Antibody mutations at the surface of Pcal_0593

The surface covered by the binder on UPF0201 protein Pcal_0593, from Pyrobaculum calidifontis, combined helices, strands and loops, with charged side chains scattered among hydrophobic ones. The binder was an antibody Fv. All structures and outcomes described here were computational predictions, and none was measured.

Target sequence: MRVEAVVEVRLTEDKKKVLKALENVFTPVNIREEPSDVGVVLISTCDGHKCLEKLRGAIWRQGIQDAARSVISKGVVGEDTVIFSINKQAAYVGVVSFVTEPGESPLGPITFTVKTSNVRQFIDWLAPRTYRGKVYYEAPPPD

Starting Fv: VH: QVQLQESGPGLVKPSQTLSLTCSFSGFFFDDDDPSFGWIRQPSGKGLEWLAYIPDEEDEYYNPSLKSRLTISKDTSKNQVSLKITSVTAADTAVYFCARRAPTVLDYWGQGTLVTVSS VL: DIQMTQSTSSLSASVGDRVTITCRASQRDSKDLAWYQQKPGKAVKLLIYYLSNRFSGVPSRFSGSGSGTDYTLTISSLQQEDFATYFCQQYGDLPLTFGQGTKLEIK

Folding the sequences together gives this model.
Amino acid sequence: MRVEAVVEVRLTEDKKKVLKALENVFTPVNIREEPSDVGVVLISTCDGHKCLEKLRGAIWRQGIQDAARSVISKGVVGEDTVIFSINKQAAYVGVVSFVTEPGESPLGPITFTVKTSNVRQFIDWLAPRTYRGKVYYEAPPPD
Amino acid sequence: QVQLQESGPGLVKPSQTLSLTCSFSGFFFDDDDPSFGWIRQPSGKGLEWLAYIPDEEDEYYNPSLKSRLTISKDTSKNQVSLKITSVTAADTAVYFCARRAPTVLDYWGQGTLVTVSS
Amino acid sequence: DIQMTQSTSSLSASVGDRVTITCRASQRDSKDLAWYQQKPGKAVKLLIYYLSNRFSGVPSRFSGSGSGTDYTLTISSLQQEDFATYFCQQYGDLPLTFGQGTKLEIK
């Protein structure tokens, strides 16, 4: 499993705050910067699931597994890739709020791209279905 | 394998309603409510997004055409449908259905030509 | 609405050439940009999404990049099967909008 997290830092934004937003939901192994005409783009990649443990923890703590599953399942691209986005400002305060429509996040979201041979197992691990607000099965991460 | 196939009338007279159907099959990760959209291309022209339906309860339309468009999805029949009312020659195009609107469109049908002519 | 412009409607090249196709947005958008390949009578194929990510099965000779409102698709060494029409698309704002296309022809 390979994960990429991407977030813009607009000219009007504080890079340290945007980096904190990313670090609240992701454990970056490395971060590279690419210039843009509205600021910079922060790009972080990792191999394996551990970089997403903070995101998973936030989803489970908020009790939003069913909502997250619905959004993330619609983000499946091809047969081996999942892409989904969250609100950068919410992430700064440790809250996961999914971005589901174009234009919803004017300063840009945090976007995750996950490549895995087992998309179903990844989604079951990250955002399992609940019954009456409880998780009854915890899938292993796909690796 | 995800597969999409458009079906349409071929020829429609001006002022009539154009009805299109997209049949889909193959493996979808979440079979409950897959997301689809419609795109059209007039001959020798660019692509125009028409509508998308992320689930059976929500519909989104291109604002320039919204008053004439209706999108619906029937997952029990594996079908997505589009209707365009009051057609004119400007509606002559190849019509495509595709998966994953409103985001990236990862699988497309081959398209079906619709001609609006007197 | 965000207008996408591909100012070059047709481009001639030979097998082995490095080809660059450009696309411009009318206003700043996110990295929510895709490139598609269209051949007559065939389903449209996704090549690049999220500005620079190759879709599954797309050869490594295809790459995408962008700066500001200017976006490029690059084919590093053109192959016979790459002669087609290429469209950019933004999906960062509604309505979804496409460039007019650039037809890549054999020189």
């Amino acid at each position: 499993m390979r994960v990429e997290a991407v977030v813009e830092v607009r000219l009007t934004e504080d890079k340290k705050k945007v980096l904190k937003a990313l670090e609240n939901v992701f454990t970056p192994v490395n971060i590279r910067e690419e210039p843009s005409d509205v600021g910079v783009v922060l790009i972080s990649t990792c191999d394996g699931h551990k970089c997403l443990e903070k995101l998973r923890g936030a989803i489970w703590r908020q009790g939003i597994q069913d909502a997250a599953r619905s959004v993330i399942s619609k983000g499946v691209v091809g047969e081996d890739t999942v892409i989904f986005s969250i609100n950068k400002q919410a992430a700064y305060v440790g809250v996961v709020s999914f971005v589901t429509e174009p234009g919803e996040s004017p300063l840009g979201p945090i976007t995750f791209t996950v490549k895995t041979s087992n998309v179903r197992q990844f989604i079951d691990w990250l955002a399992p279905r609940t019954y009456r607000g409880k998780v009854y099965y915890e899938a292993p991460p796909p690796d | 394998q995800v597969q999409l196939q458009e079906s349409g009338p071929g020829l429609v007279k001006p002022s009539q309603t154009l009805s299109l159907t997209c049949s889909f099959s193959g493996f979808f990760f979440d079979d409950d409510d897959p997301s689809f959209g419609w795109i059209r291309q007039p001959s020798g022209k660019g692509l125009e997004w028409l509508a998308y339906i992320p689930d059976e309860e929500d519909e989104y339309y291109n604002p320039s055409l919204k008053s004439r468009l209706t999108i619906s999805k029937d997952t029990s029949k594996n079908q997505v449908s589009l209707k365009i009312t009051s057609v004119t020659a400007a509606d002559t195009a190849v019509y495509f259905c595709a998966r994953r609107a409103p985001t990236v469109l990862d699988y497309w049908g081959q398209g079906t030509l619709v001609t609006v002519s007197s | 609405d965000i207008q996408m412009t591909q100012s070059t409607s047709s481009l001639s090249a030979s097998v082995g050439d490095r080809v660059t196709i450009t696309c411009r947005a009318s206003q700043r958008d996110s990295k929510d940009l895709a490139w598609y390949q269209q051949k007559p009578g065939k389903a449209v194929k996704l090549l690049i999404y999220y500005l620079s990510n190759r879709f599954s099965g797309v050869p490594s000779r295809f790459s995408g990049s962008g700066s500001g409102t200017d976006y490029t698709l690059t084919i590093s060494s053109l192959q016979q099967e790459d002669f087609a029409t290429y469209f950019c698309q933004q999906y960062g704002d509604l309505p979804l909008t496409f460039g007019q296309g650039t037809k890549l022809e054999i020189k």

Numbering is sequential along each chain and follows no antibody scheme. Binder residues are marked VH or VL, and unmarked residues belong to the target. Each design was compared with the parent sequence, the best obtained up to that point.

The first design carried VL Asp93→Ile in CDR-L3. The starting Fv could not be placed reliably on the target, so the aspartate had no assignable contacts. The mutant fared just as poorly in silico, also lacked a dependable pose, and was dropped.

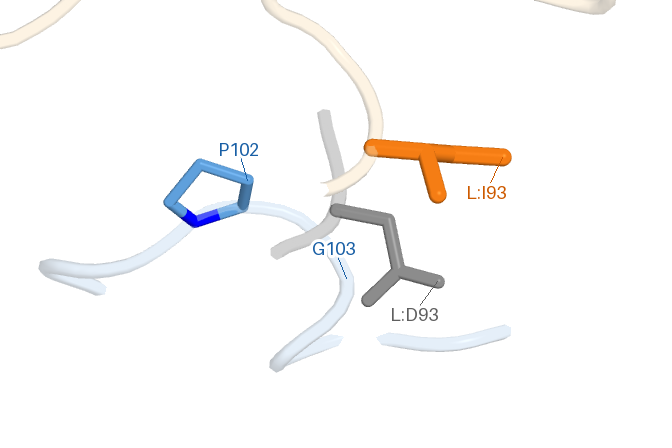
VL Asp93→Ile is shown with target Pro102 and Gly103, with the old side chain gray, the new one orange and target residues blue. Here and below, any dashes link polar atoms that lie close in one sampled model; some don't hold up in repeat predictions, and the text doesn't count them.

VL Asn53→Tyr put an aromatic ring at a CDR-L2 position whose contacts were likewise unknown. It was predicted to make no difference. The complex stayed undefined, and the asparagine was retained.

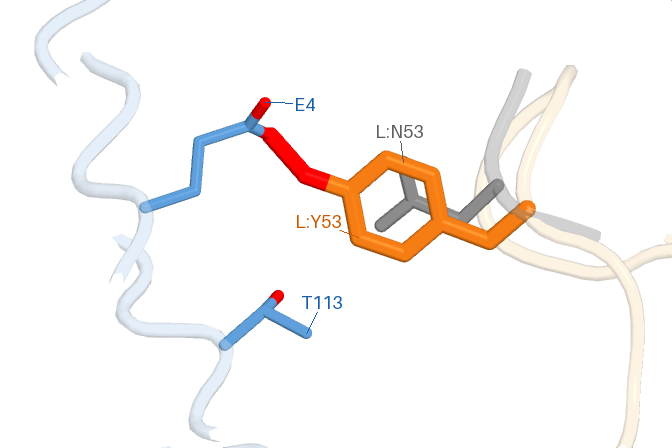
VL Asn53→Tyr is shown with target Glu4 and Thr113.

In CDR-H1, VH Ser35→His enlarged a small polar residue with no known partner. The design did no better in silico than the parent sequence, yielded no credible arrangement, and was set aside.

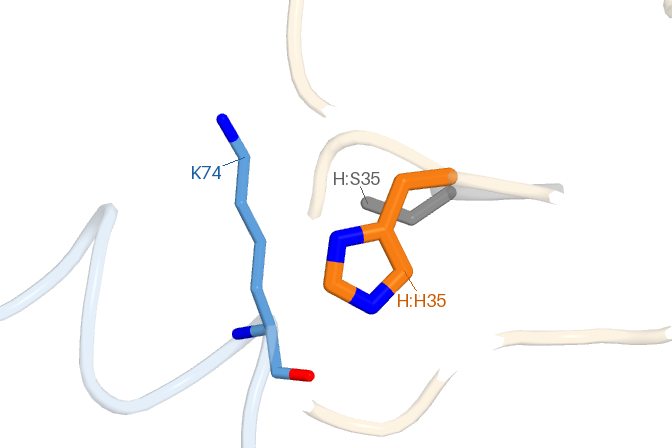
VH Ser35→His is shown with target Lys74.

VH Asp30→His removed a negative charge from the same loop, again with no contacts to go on. The predicted effect was neutral. With the interface still unresolved, the starting Fv remained the parent sequence.

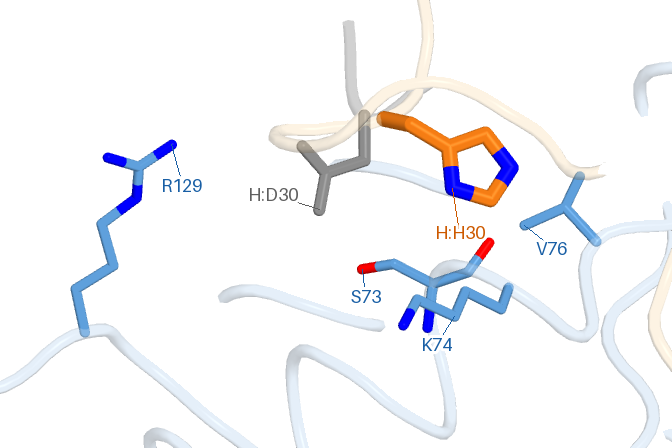
VH Asp30→His is shown with target Ser73, Lys74, Val76 and Arg129.

VL Gly92→Trp replaced a flexible CDR-L3 residue that had no established contacts. This design far outperformed the parent sequence in silico and was carried forward. A defined complex emerged, with a hydrogen bond between the backbones of VL Trp92 and target Gly103. That bond does not require an indole ring, so tryptophan may have helped by restricting the loop to a suitable shape.

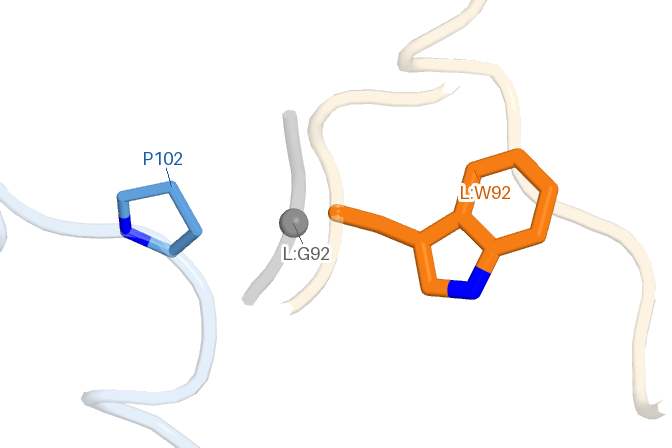
VL Gly92→Trp is shown with target Pro102.

VH Thr103→Ile altered a CDR-H3 residue that rested against target Pro102. The mutation was predicted to be harmful and was discarded. Isoleucine kept that contact, but amid shifts in packing elsewhere, VH Phe29 left Val119 and VH Asp31 lost its salt bridge to Arg129. The cost may therefore have been indirect.

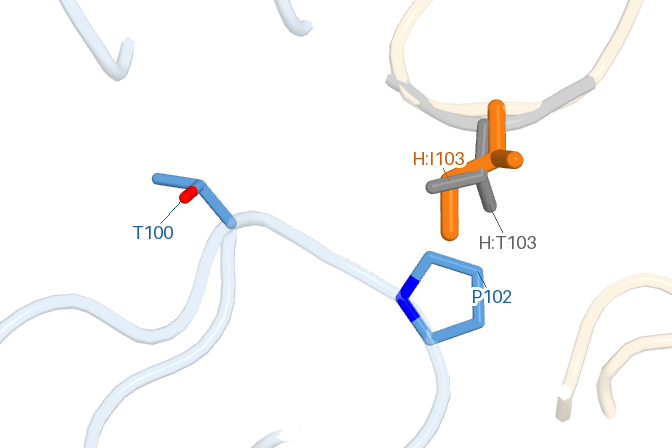
VH Thr103→Ile is shown with target Thr100 and Pro102.

VL Leu96→Ile moved the branch point of a CDR-L3 side chain that grazed target Pro102. The design underperformed in silico, so leucine stayed. Isoleucine made no lasting contact, and CDR-H3 lost interactions with target Thr100 and Ile83, suggesting that leucine helped support that loop.

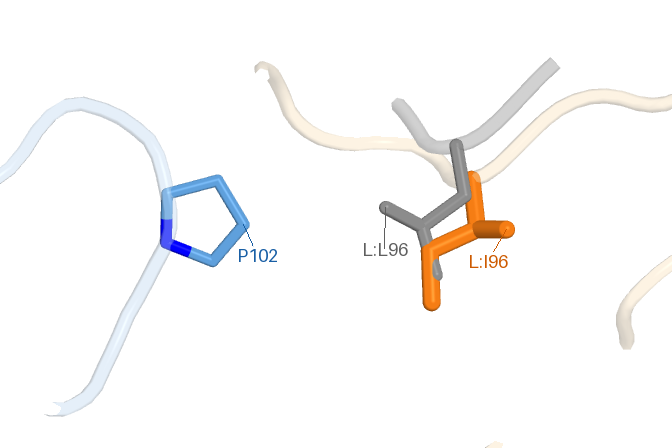
VL Leu96→Ile is shown with target Pro102.

In CDR-L2, VL Arg54→Trp replaced a residue in marginal contact with target Lys115. It was expected to reduce affinity and was not kept. A backbone hydrogen bond to Lys115 appeared, VL Tyr49 also bonded to that lysine, and VH Asp31 switched its salt bridge from Arg129 to Lys74. These contacts did not readily explain the decline.

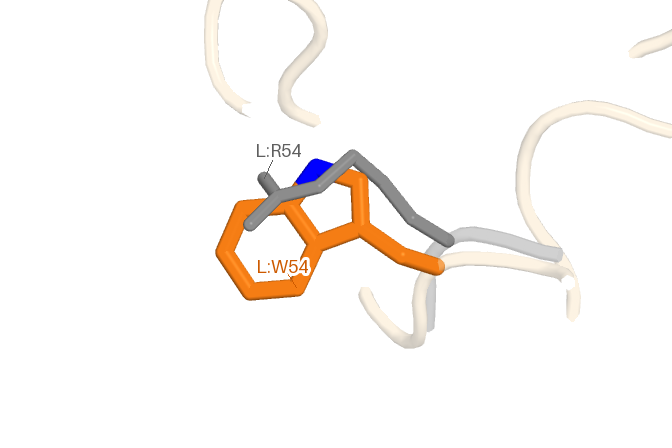
VL Arg54→Trp is shown with no target residue near enough to draw.

VL Lys31→Leu removed a charge from CDR-L1, where lysine lay against target Val6. Predicted to be helpful, it joined the parent sequence. Leucine packed against Val41 instead, although a salt bridge to Arg129 and a hydrogen bond to Thr100 were lost elsewhere. A nonpolar side chain probably suited these strand valines better than a charged one.

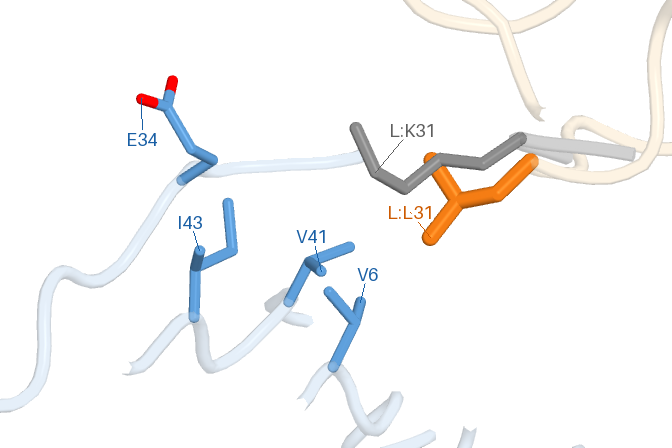
VL Lys31→Leu is shown with target Val6, Glu34, Val41 and Ile43.

VH Asp33→Glu lengthened a CDR-H1 residue that made a backbone hydrogen bond to target Lys74. The design underperformed in silico and was abandoned. Glutamate only brushed Lys74, VH Pro54 also lost its bond to that lysine, and nearby salt bridges rearranged. Since the charge was unchanged, the extra length seemed to disturb the fit.

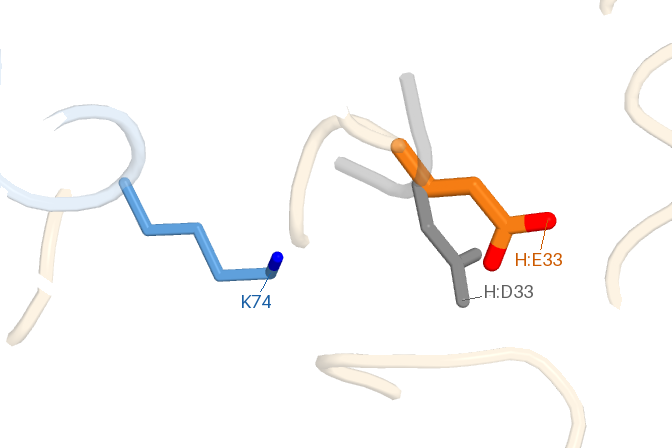
VH Asp33→Glu is shown with target Lys74.

VH Ala101→Met placed a longer hydrophobic side chain where CDR-H3 sat against target Val77. It was expected to reduce affinity sharply and was rejected. The Fv could no longer be placed reliably, perhaps because methionine did not fit the available space.

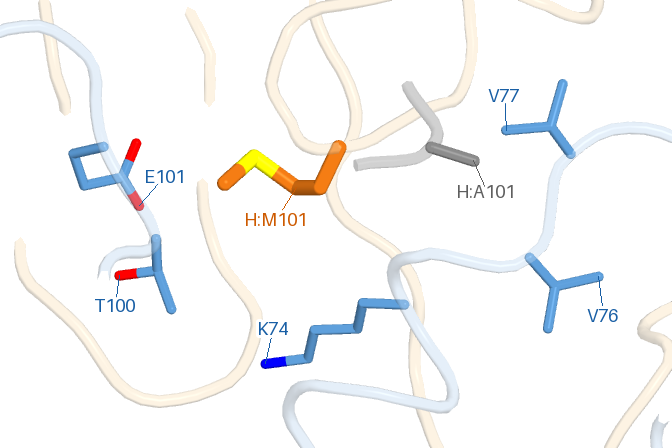
VH Ala101→Met is shown with target Lys74, Val76, Val77, Thr100 and Glu101.

VH Ala101→Asp introduced a carboxylate at the same contact with Val77. This was predicted to be very harmful, and alanine again stayed. The defined pose vanished here too. The failure of both a nonpolar and a charged replacement suggested a size limit, possibly compounded for aspartate by burial of its charge.

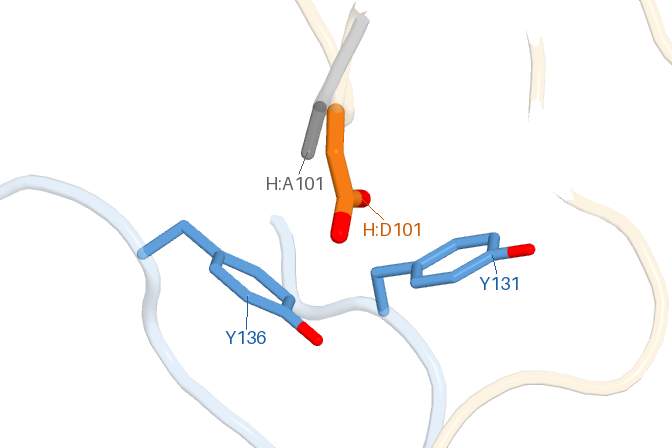
VH Ala101→Asp is shown with target Tyr131 and Tyr136, with the old binder laid onto the new pose.

The adjacent mutation, VH Pro102→Ala, changed a residue packed against target Gly75 and Ile83. It was expected to enhance affinity greatly and was adopted. Alanine preserved both contacts and added a backbone-to-backbone hydrogen bond with Lys74, while VH Pro54 lost its own bond to that residue. Unlike proline, alanine has an amide hydrogen to donate, which plausibly accounted for the gain.

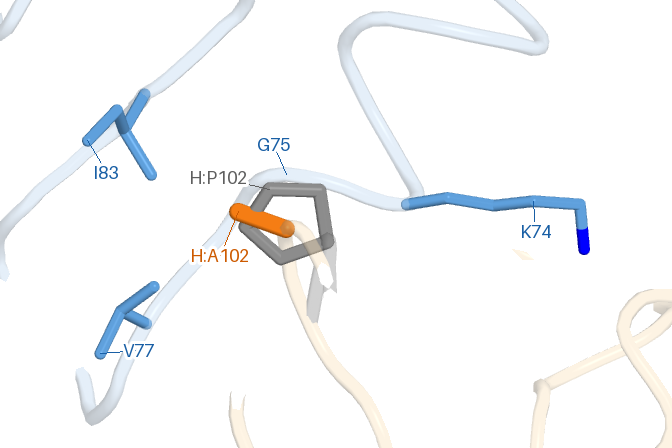
VH Pro102→Ala is shown with target Lys74, Gly75, Val77 and Ile83.

VH Phe29→Leu removed a CDR-H1 ring that touched target Val76, Glu79 and Val119. The mutation was predicted to be harmless but offered no clear advantage, so phenylalanine remained. Leucine contacted Val76, Val119, Arg120 and Ile123, and VL gained polar contacts with Asp37 and Thr111. The hydrophobic patch apparently accepted either aromatic or aliphatic bulk.

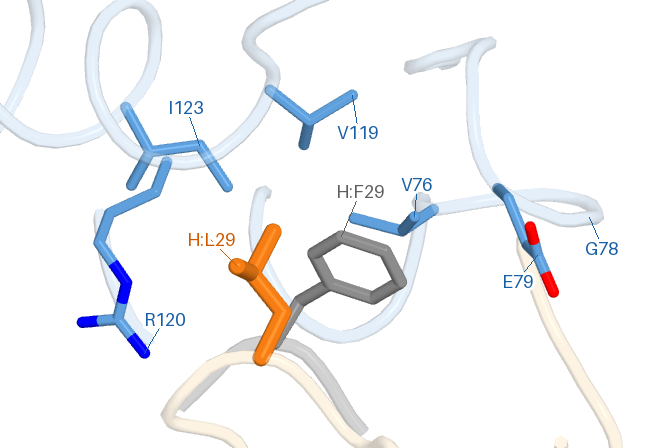
VH Phe29→Leu is shown with target Val76, Gly78, Glu79, Val119, Arg120 and Ile123.

VH Tyr107→Lys replaced a CDR-H3 ring lying on target Gly78. The design slightly underperformed in silico and was not pursued. Lysine found no stable partner, and VH Arg99 lost its hydrogen bond to the Val76 backbone. A flat ring probably covered the glycine better than a flexible, charged chain.

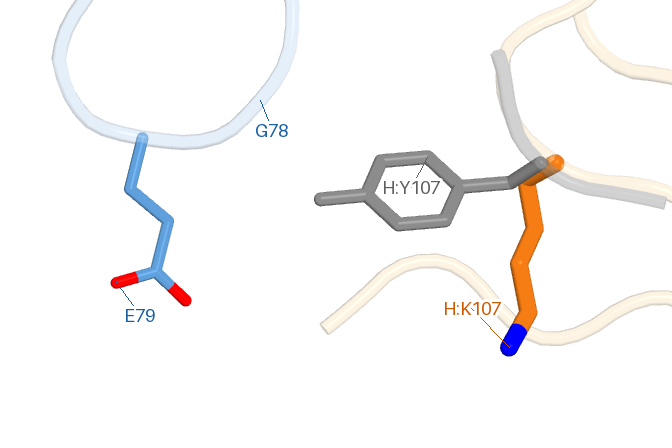
VH Tyr107→Lys is shown with target Gly78 and Glu79.

VH Asp106→Ile changed the neighboring residue, which hydrogen-bonded to the backbone of target Gly78. The predicted effect was harmful, and aspartate was kept. Isoleucine packed against Val77, but the Gly78 bond disappeared, as did that between VH Arg99 and Val76. Added hydrophobic contact seemingly could not compensate for these polar links.

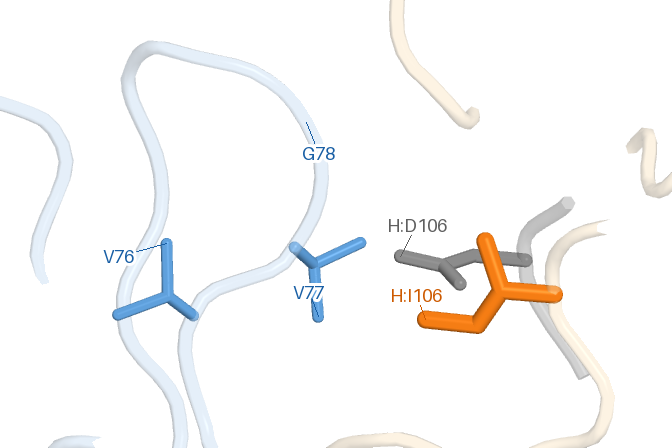
VH Asp106→Ile is shown with target Val76, Val77 and Gly78.

VH Val104→Trp enlarged a CDR-H3 residue that had no persistent contact with the target. The design underperformed by a wide margin in silico and was discarded. No reliable complex remained, possibly because the indole crowded the interface or distorted the loop.

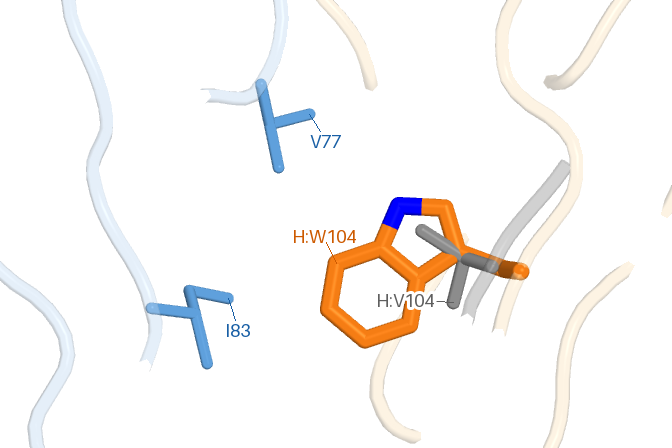
VH Val104→Trp is shown with target Val77 and Ile83.

The best design overall combined VL Gly92→Trp, VL Lys31→Leu and VH Pro102→Ala, and it far outperformed the starting Fv in silico.

Final Fv: VH: QVQLQESGPGLVKPSQTLSLTCSFSGFFFDDDDPSFGWIRQPSGKGLEWLAYIPDEEDEYYNPSLKSRLTISKDTSKNQVSLKITSVTAADTAVYFCARRAATVLDYWGQGTLVTVSS VL: DIQMTQSTSSLSASVGDRVTITCRASQRDSLDLAWYQQKPGKAVKLLIYYLSNRFSGVPSRFSGSGSGTDYTLTISSLQQEDFATYFCQQYWDLPLTFGQGTKLEIK

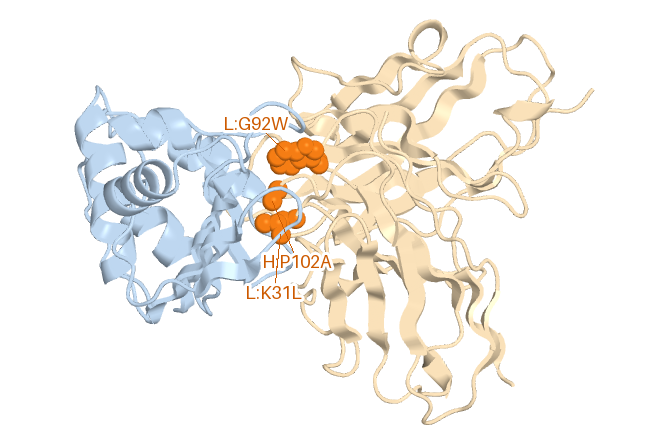
The final complex is shown with the target pale blue, the binder pale orange and the side chains that differ from the start as orange spheres.

Taken together, the predictions favored a CDR-H3 fitted closely to the target stretch from Lys74 to Gly78. This meant small residues at VH 101 and 102, the latter with a free backbone amide, hydrogen bonds from VH Arg99 and VH Asp106 to the target backbone, and aromatic cover of Val77 and Gly78 by VH Tyr107, VL Tyr49 and VL Phe55. In CDR-H1, the models favored phenylalanine or leucine at VH 29 and the shorter acid at VH 33, while VH Asp30 and VH Asp31 paired with the basic Arg69, Arg129 and Lys74.

Along the target loop from Glu101 to Gly103, the preferred model used a salt bridge from VH Arg100, contacts from VH Tyr52, VH Tyr60 and VL Leu94, and the backbone of VL Trp92. Near the strands, where VL Tyr50 packed, leucine was favored over lysine at VL 31, although its Val41 contact was not evident in the final complex. The predictions most strongly disfavored added bulk at VH 101 or 104. They also argued against trading the polar VH Thr103 or VH Asp106 for isoleucine, and against assuming that residues with little target contact, such as VL Arg54 and VL Leu96, were free to change.